A phenylalanine lies between the paired cysteines of this target's Cys-Pro-Phe-Cys motif, offering a binder an aromatic ring to pack against. The target is glutaredoxin from a Deltaproteobacteria bacterium, and the binder is a 94-residue miniprotein. Every structure here is modelled, and every gain or loss in binding is a computed prediction, never a measurement.

Target sequence: MARVTMYTTTVCPFCMQAKRLLRERGISYEEINVETDASLRDEMISRAAGRRTVPQIFIDDAHVGGYVELRALADRGGLAHLP

Starting binder: DNLSSESKMSKEALEKVDKLVEKYKDKEDSESIKEMASEMRKVMSDELKENGLEPSEKILEIFEKHIKLYIEEKESVTEFFMAFFEFLLEKLMQ

Modelled complex:
């Protein structure tokens, strides 16, 4: 079963929108808050090919990007297979 | 609804944001990035006040730090501004 992972911070408008998008579609996700953990922030940046913005979203190990990329993927039906 | 978040901001504020993006589009030095973020903070503060809110300096500092990152990364600055405005409306009106 594919797993959605989202790296976030506490004050994060695009995280709020990404969570709303996933919840509206009934898609569960794991949230990794990087606010106070430098090693988690470094992990995010490494997995996201150097991107430092939040959210960074993965389906299993495949990097989707941030909210804008997630929305584009959803608009073209790319989330239809997720539980 | 939230899909029309652009409609929550005044047209005047959106115009100011777009003009700032254009004014700074070819400027990559750190002072210009700081100036742009500071100007964006002023637009955010003014628009929140037009909506009956009184944002704290702490909240505006958080916004300025976040928008500065989006300016540096050249990622969807206007859309991020609008998303942050909606976020603050929802949080501050509670």
């Amino acid at each position: 079963m594919a797993r959605v992972t989202m790296y976030t911070t506490t004050v994060c408008p695009f995280c709020m929108q990404a969570k709303r998008l996933l919840r509206e579609r009934g898609i569960s996700y794991e949230e990794i808050n990087v606010e106070t953990d430098a090693s988690l922030r470094d992990e995010m940046i490494s997995r996201a090919a150097g991107r430092r913005t939040v959210p960074q979203i993965f389906i299993d190990d495949a990097h989707v990007g941030g909210y804008v990329e997630l929305r584009a993927l959803a608009d073209r039906g790319g989330l239809a297979h997720l539980p | 609804d939230n899909l029309s978040s652009e409609s929550k901001m005044s047209k005047e504020a959106l115009e100011k944001v777009d003009k700032l993006v254009e004014k700074y589009k070819d400027k990559e030095d750190s002072e210009s990035i700081k100036e742009m973020a500071s100007e964006m903070r002023k637009v955010m503060s003014d628009e929140l006040k037009e909506n009956g809110l009184e944002p704290s300096e702490k909240i505006l500092e958080i916004f300025e730090k976040h928008i500065k990152l989006y300016i540096e990364e050249k990622e969807s600055v206007t859309e991020f501004f609008m998303a942050f405005f909606e976020f603050l409306l929802e949080k501050l009106m509670q």

The target's Phe14 forms a nonpolar patch with Val11, Pro13 and Met16, and nearby runs a polar loop carrying Arg51, Arg52 and Thr53. The binder meets these mainly with its third and fourth helices. Each candidate is built from and compared with the working design, the best so far, and substitutions always refer to the binder.

Problem: Glu73, on helix 3 of the binder, forms a salt bridge with the target's Arg52. What does E73Y do?

Solution: The result is a predicted loss, and the model cannot place the binder with confidence. Tyrosine has no negative charge to offer the arginine, which may matter in this version of the interface.

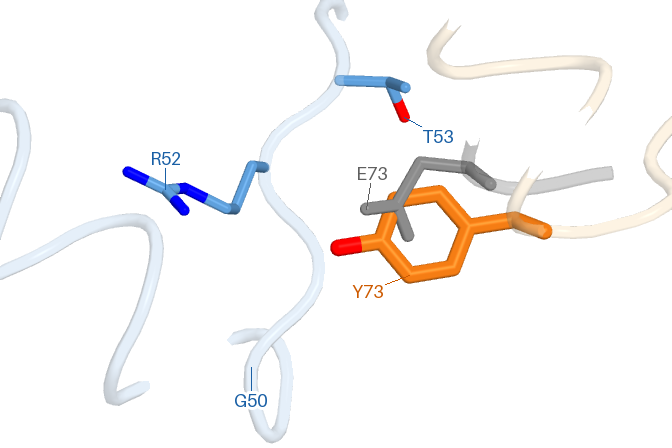
E73Y beside the target's Arg52 and Thr53, with the old side chain in gray, the new one in orange and target residues in blue. Here and below, any dashes link polar atoms that lie close in one sampled model; the description keeps to bonds found in a majority of the models.

Problem: The binder's Leu69 rests on the target's Arg52 and Thr53, its Glu72 pairs with Arg52, and its loop residue Glu75 pairs with Arg51 and hydrogen-bonds to Thr53. How do L69Q, E72Y and E75D fare together?

Solution: They bring a predicted loss, with no reliable pose. Nonpolar packing, a charge and an acid's reach all change at once, so none can be singled out.

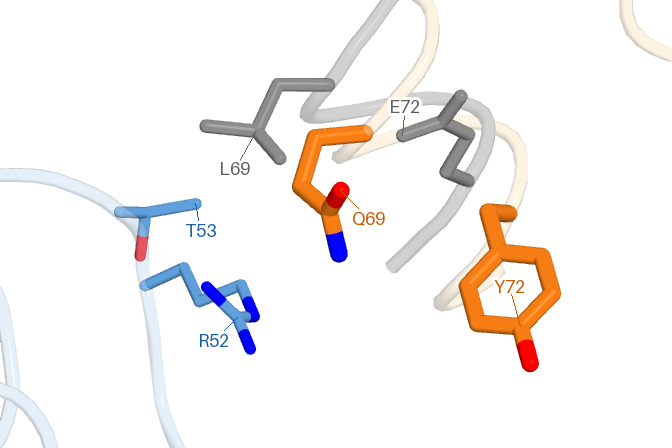
L69Q and E72Y with the target's Arg52 and Thr53.

Problem: What if L69S alone replaces the helix 3 leucine lying against the target's Arg52 and Thr53?

Solution: A loss is predicted, and the binder's placement is uncertain. Serine is probably too small to supply the packing that the starting arrangement draws on here.

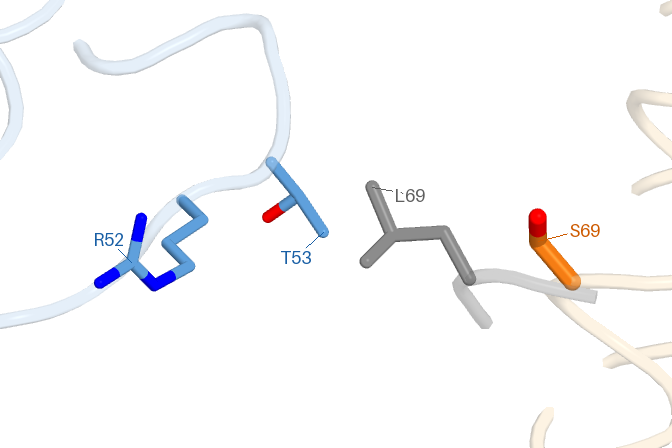
L69S with the target's Arg52 and Thr53.

Problem: The binder's Leu69 and Glu72 both touch the target's Arg52, and the leucine also meets Thr53. What comes of L69Q with E72Q?

Solution: This candidate shows a predicted loss and no trustworthy pose. Glutamine keeps glutamate's shape without its charge and is more polar than leucine, so either substitution could loosen the hold on the loop.

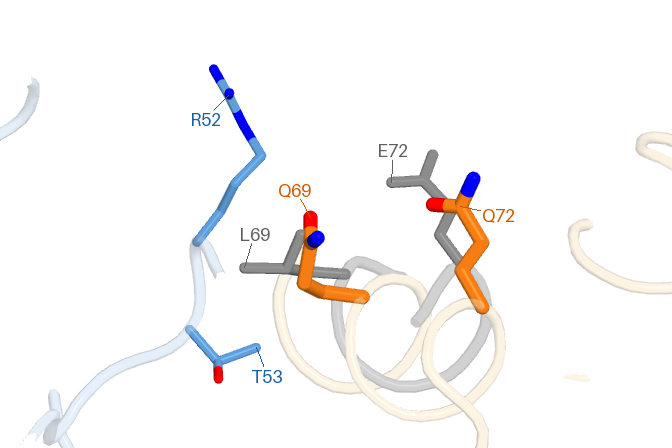
L69Q and E72Q with the target's Arg52 and Thr53.

Problem: Besides Glu72's salt bridge to the target's Arg52, the binder has Phe84, on helix 4, packed against Val11 and Pro13. How does E72F with F84L compare?

Solution: The predicted loss is large, and no dependable pose emerges. The pair removes a charge from one part of the site and a ring from another, and their effects cannot be separated.

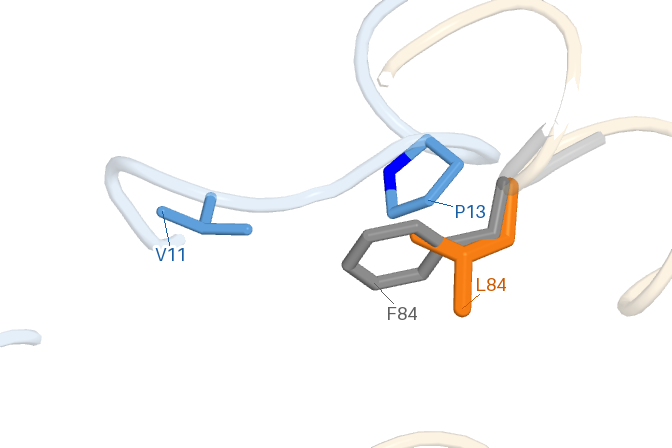
F84L with the target's Val11 and Pro13.

Problem: On binder helix 4, Ala83 touches the target's Phe14, while Glu86 hydrogen-bonds to Gln17 and pairs with Arg20. What follows from A83L and E86Q?

Solution: A predicted loss follows, with the pose unresolved. Leucine may crowd Phe14, and glutamine cannot keep the salt bridge.

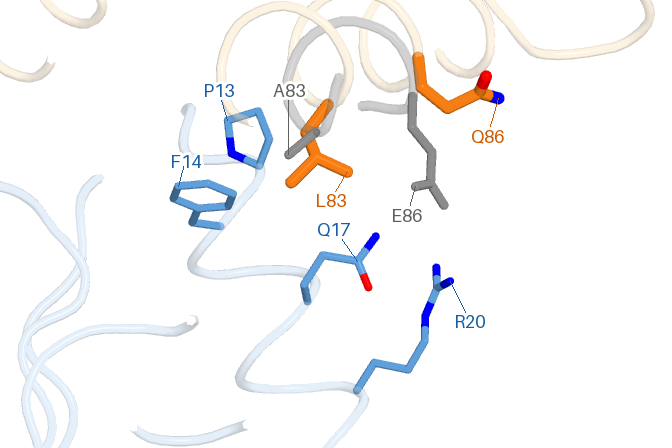
A83L and E86Q with the target's Pro13, Phe14, Gln17 and Arg20.

Problem: The binder's Phe87, also on helix 4, covers the target's Val11, Cys12, Pro13 and Met16. What is the effect of F87M?

Solution: A large predicted gain makes this the working design. Met87 keeps Val11, Pro13 and Met16, and the binder's Ala83 now reaches Pro13. A flexible chain plausibly lets the helix settle better than a rigid ring does. The gain comes even though the binder's Glu86 lets go of Gln17 and Arg20, and its Glu90 leaves Met16.

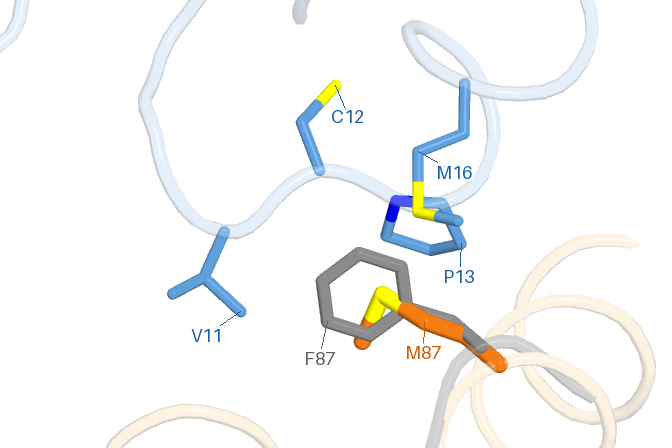
F87M with the target's Val11, Cys12, Pro13 and Met16.

Problem: The binder's Glu73 now lies against the target's Arg52 and Thr53, still salt-bridged to the arginine. How does E73N fare?

Solution: It produces a large predicted loss. Asn73 hardly reaches either residue, and the binder also loses Glu72's bridge to Arg52 and Glu75's packing on Thr53. A short, neutral side chain seems unable to hold this loop.

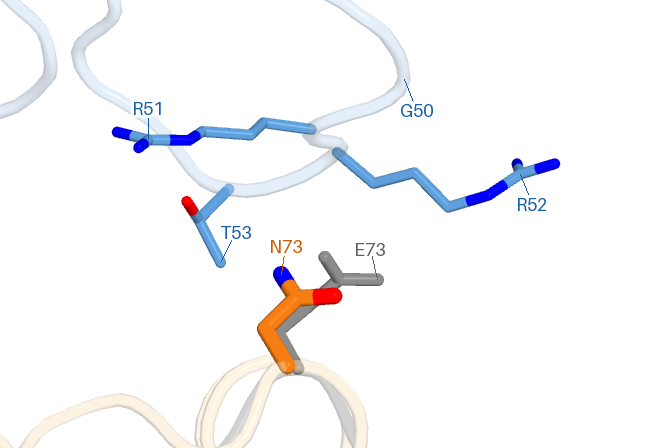
E73N with the target's Arg51, Arg52 and Thr53.

Problem: The binder's Ser5 and Glu6, in a loop near its N-terminus, have no lasting target contact, while Leu69 rests on the target's Arg52 and Thr53. What do S5Y, E6Y and L69D do?

Solution: They yield a predicted gain, and all are carried forward. Neither tyrosine makes steady contact, and Asp69 only grazes the loop. The binder's Glu72 and Glu73 lose their bridges to Arg52, while its Glu75 gives up the hydrogen bond to Thr53 and nears the target's like-charged Glu69. These contacts do not explain the gain, and no substitution can claim it alone.

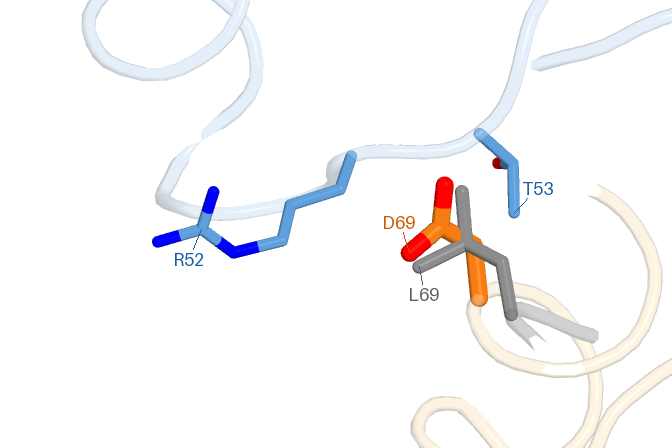
L69D with the target's Arg52 and Thr53.

Problem: The binder's Glu73 has shifted to pair with the target's Arg51, also hydrogen-bonding to Thr53 and the Arg52 backbone. Its loop residue Ser76 just brushes the target's Phe14 and Val68. What happens with E73Y and S76N?

Solution: The pair gives a predicted gain and joins the working design. Tyr73 packs against Arg51 and hydrogen-bonds to it, and Asn76 settles on Val68. The binder's Tyr5 now lies on the target's Arg71, and Tyr6 hydrogen-bonds to Gln17. Tyrosine can offer arginine both a flat face and a hydroxyl, but E73Y alone was a predicted loss earlier, so its value probably depends on the surrounding substitutions.

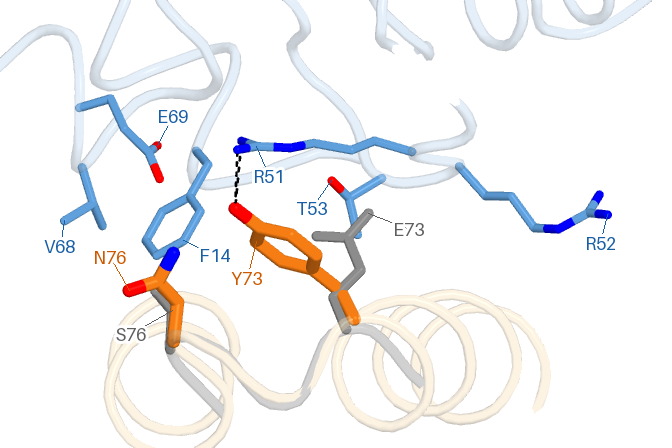
E73Y and S76N with the target's Phe14, Arg51, Arg52, Thr53 and Val68.

Problem: The binder's Tyr6 bonds to the target's Gln17, Ala83 touches Pro13 and Phe14, and Phe84 sits on Pro13. How do Y6I, A83Y and F84Y perform?

Solution: The model predicts a large loss and finds no convincing pose. Isoleucine cannot keep the hydrogen bond, and the new tyrosines add bulk and hydroxyls against a nonpolar patch. Any of these could contribute.

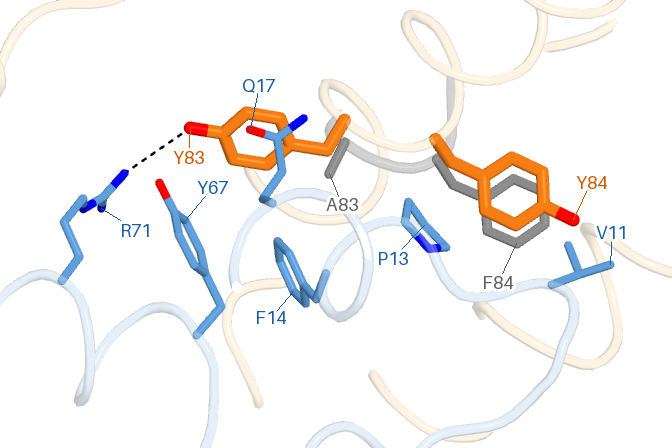
A83Y and F84Y with the target's Val11, Pro13, Phe14 and Gln17.

Problem: The binder's Tyr5 lies on the target's Arg71, its Glu75 is near the target's Glu69, and its Phe84 packs against Pro13. What results from Y5L, E75D and F84N?

Solution: Here the predicted loss is large and the binder's position doubtful. Asparagine is a poor substitute for a ring on proline, though the other substitutions may share the cost.

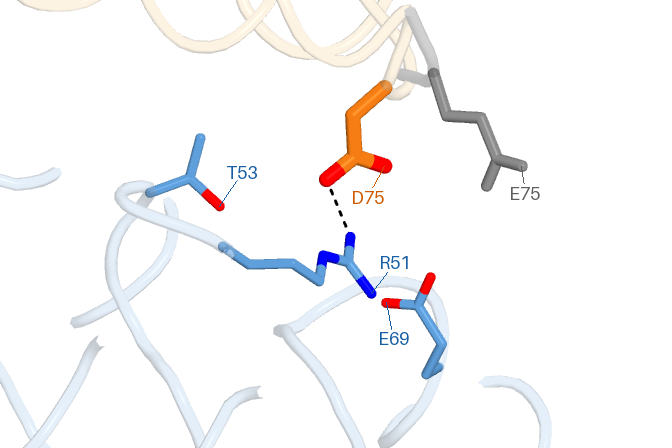
E75D with the target's Arg51, Thr53 and Glu69.

Problem: On binder helix 4, Phe80 contacts the target's Pro13 and Phe14, and Phe84 contacts Pro13. What do F80L and F84L change?

Solution: They cause a large predicted loss, leaving no reliable pose. Both positions stay hydrophobic, which suggests that the size or flat face of at least one ring matters.

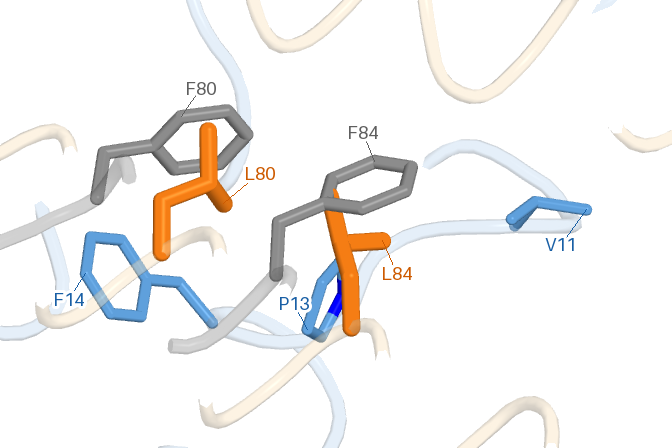
F80L and F84L with the target's Val11, Pro13 and Phe14.

Problem: The binder's Ala83 meets the target's Pro13 and Phe14, and Met87 meets Val11, Pro13 and Met16. How does A83W with M87I turn out?

Solution: A large loss is predicted, without a secure placement. Tryptophan probably needs more room than is available, and branched isoleucine may adapt less readily than methionine.

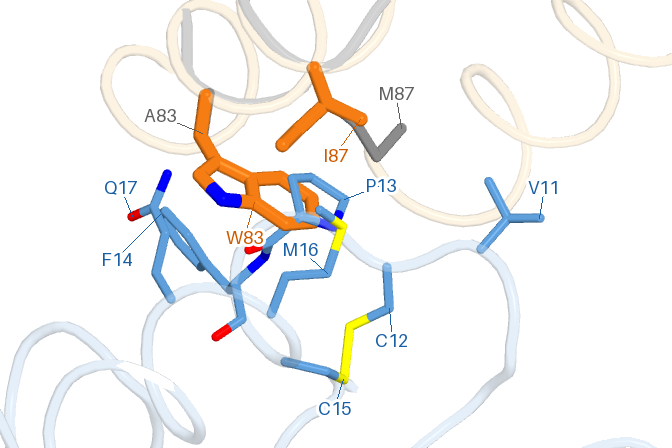
A83W and M87I, laid onto the earlier design's pose, with the target's Val11, Pro13, Phe14 and Met16.

Problem: The binder's Asp69 makes only glancing contact with the target's Arg52 and Thr53. What does D69E, one carbon longer, do?

Solution: It leads to a large predicted loss. The new glutamate forms a salt bridge with the target's Arg41, and the binder's Glu75 pairs with Arg51, but Tyr73 leaves Arg51 and Tyr6 leaves Gln17. The longer acid may draw the binder into a poorer arrangement, so added salt bridges need not help.

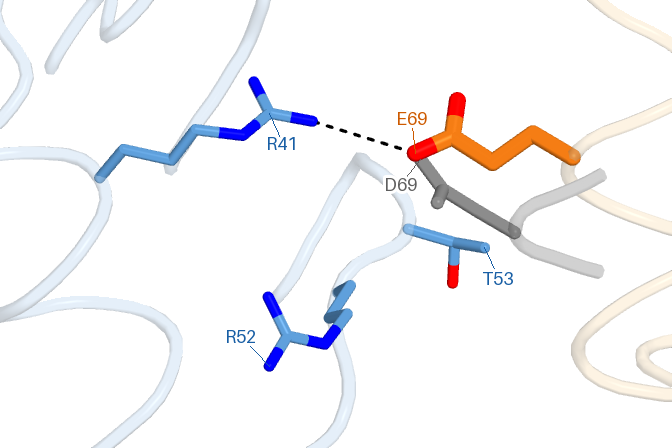
D69E with the target's Arg41, Arg52 and Thr53.

Problem: The binder's Ala83 sits against the target's Pro13 and Phe14. What is the effect of A83M alone?

Solution: The outcome is a large predicted loss. Met83 touches Phe14 and Gln17 but not Pro13, and the binder's Tyr5 and Tyr6 lose their target contacts. Extra bulk likely disturbs a close fit, in keeping with the candidates that carried leucine, tyrosine or tryptophan here.

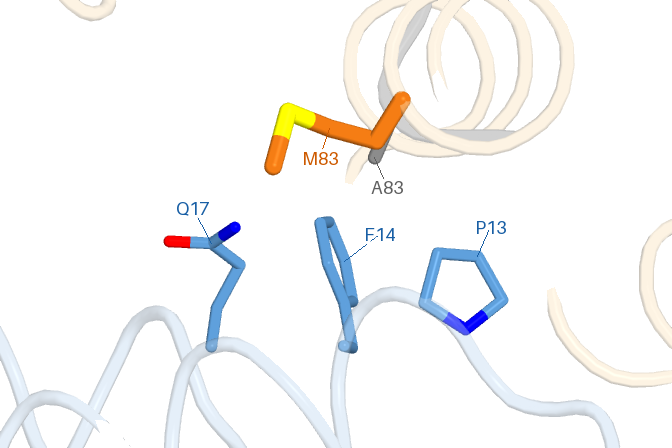
A83M with the target's Pro13, Phe14 and Gln17.

The best design overall carries S5Y, E6Y, L69D, E73Y, S76N and F87M. It shows a large predicted gain over the start, and its interface is modelled with confidence.

Final binder: DNLSYYSKMSKEALEKVDKLVEKYKDKEDSESIKEMASEMRKVMSDELKENGLEPSEKILEIFEKHIKDYIEYKENVTEFFMAFFEMLLEKLMQ

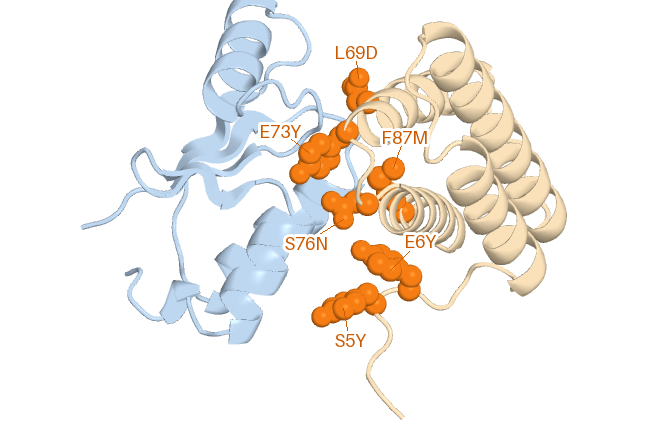
The final complex, with the target in pale blue, the binder in pale orange and side chains that differ from the start as orange spheres.

The predictions favor a close nonpolar fit around the target's Pro13 and Phe14: a small alanine at binder position 83, flexible methionine at 87, and phenylalanines at 80 and 84, although neither ring was tested alone. The binder's Ile62 and His66 hold Val11, its Tyr70 packs on Phe14 and Thr53 and bonds to the Val54 backbone, and its Glu79 pairs with Arg71. These were never varied, so their preferences remain open.

At the edges, the predictions favor a combination: binder Tyr73 on the target's Arg51, Asn76 on Val68, Tyr5 on Arg71 and Tyr6 at Gln17, with aspartate at binder position 69. They argue against bulk at 83, removing both helix 4 rings, asparagine at 73, and serine or glutamate at 69, each in the setting where it was tried. Around the arginine loop, the preferred side chain appears to depend on how the rest of the binder sits.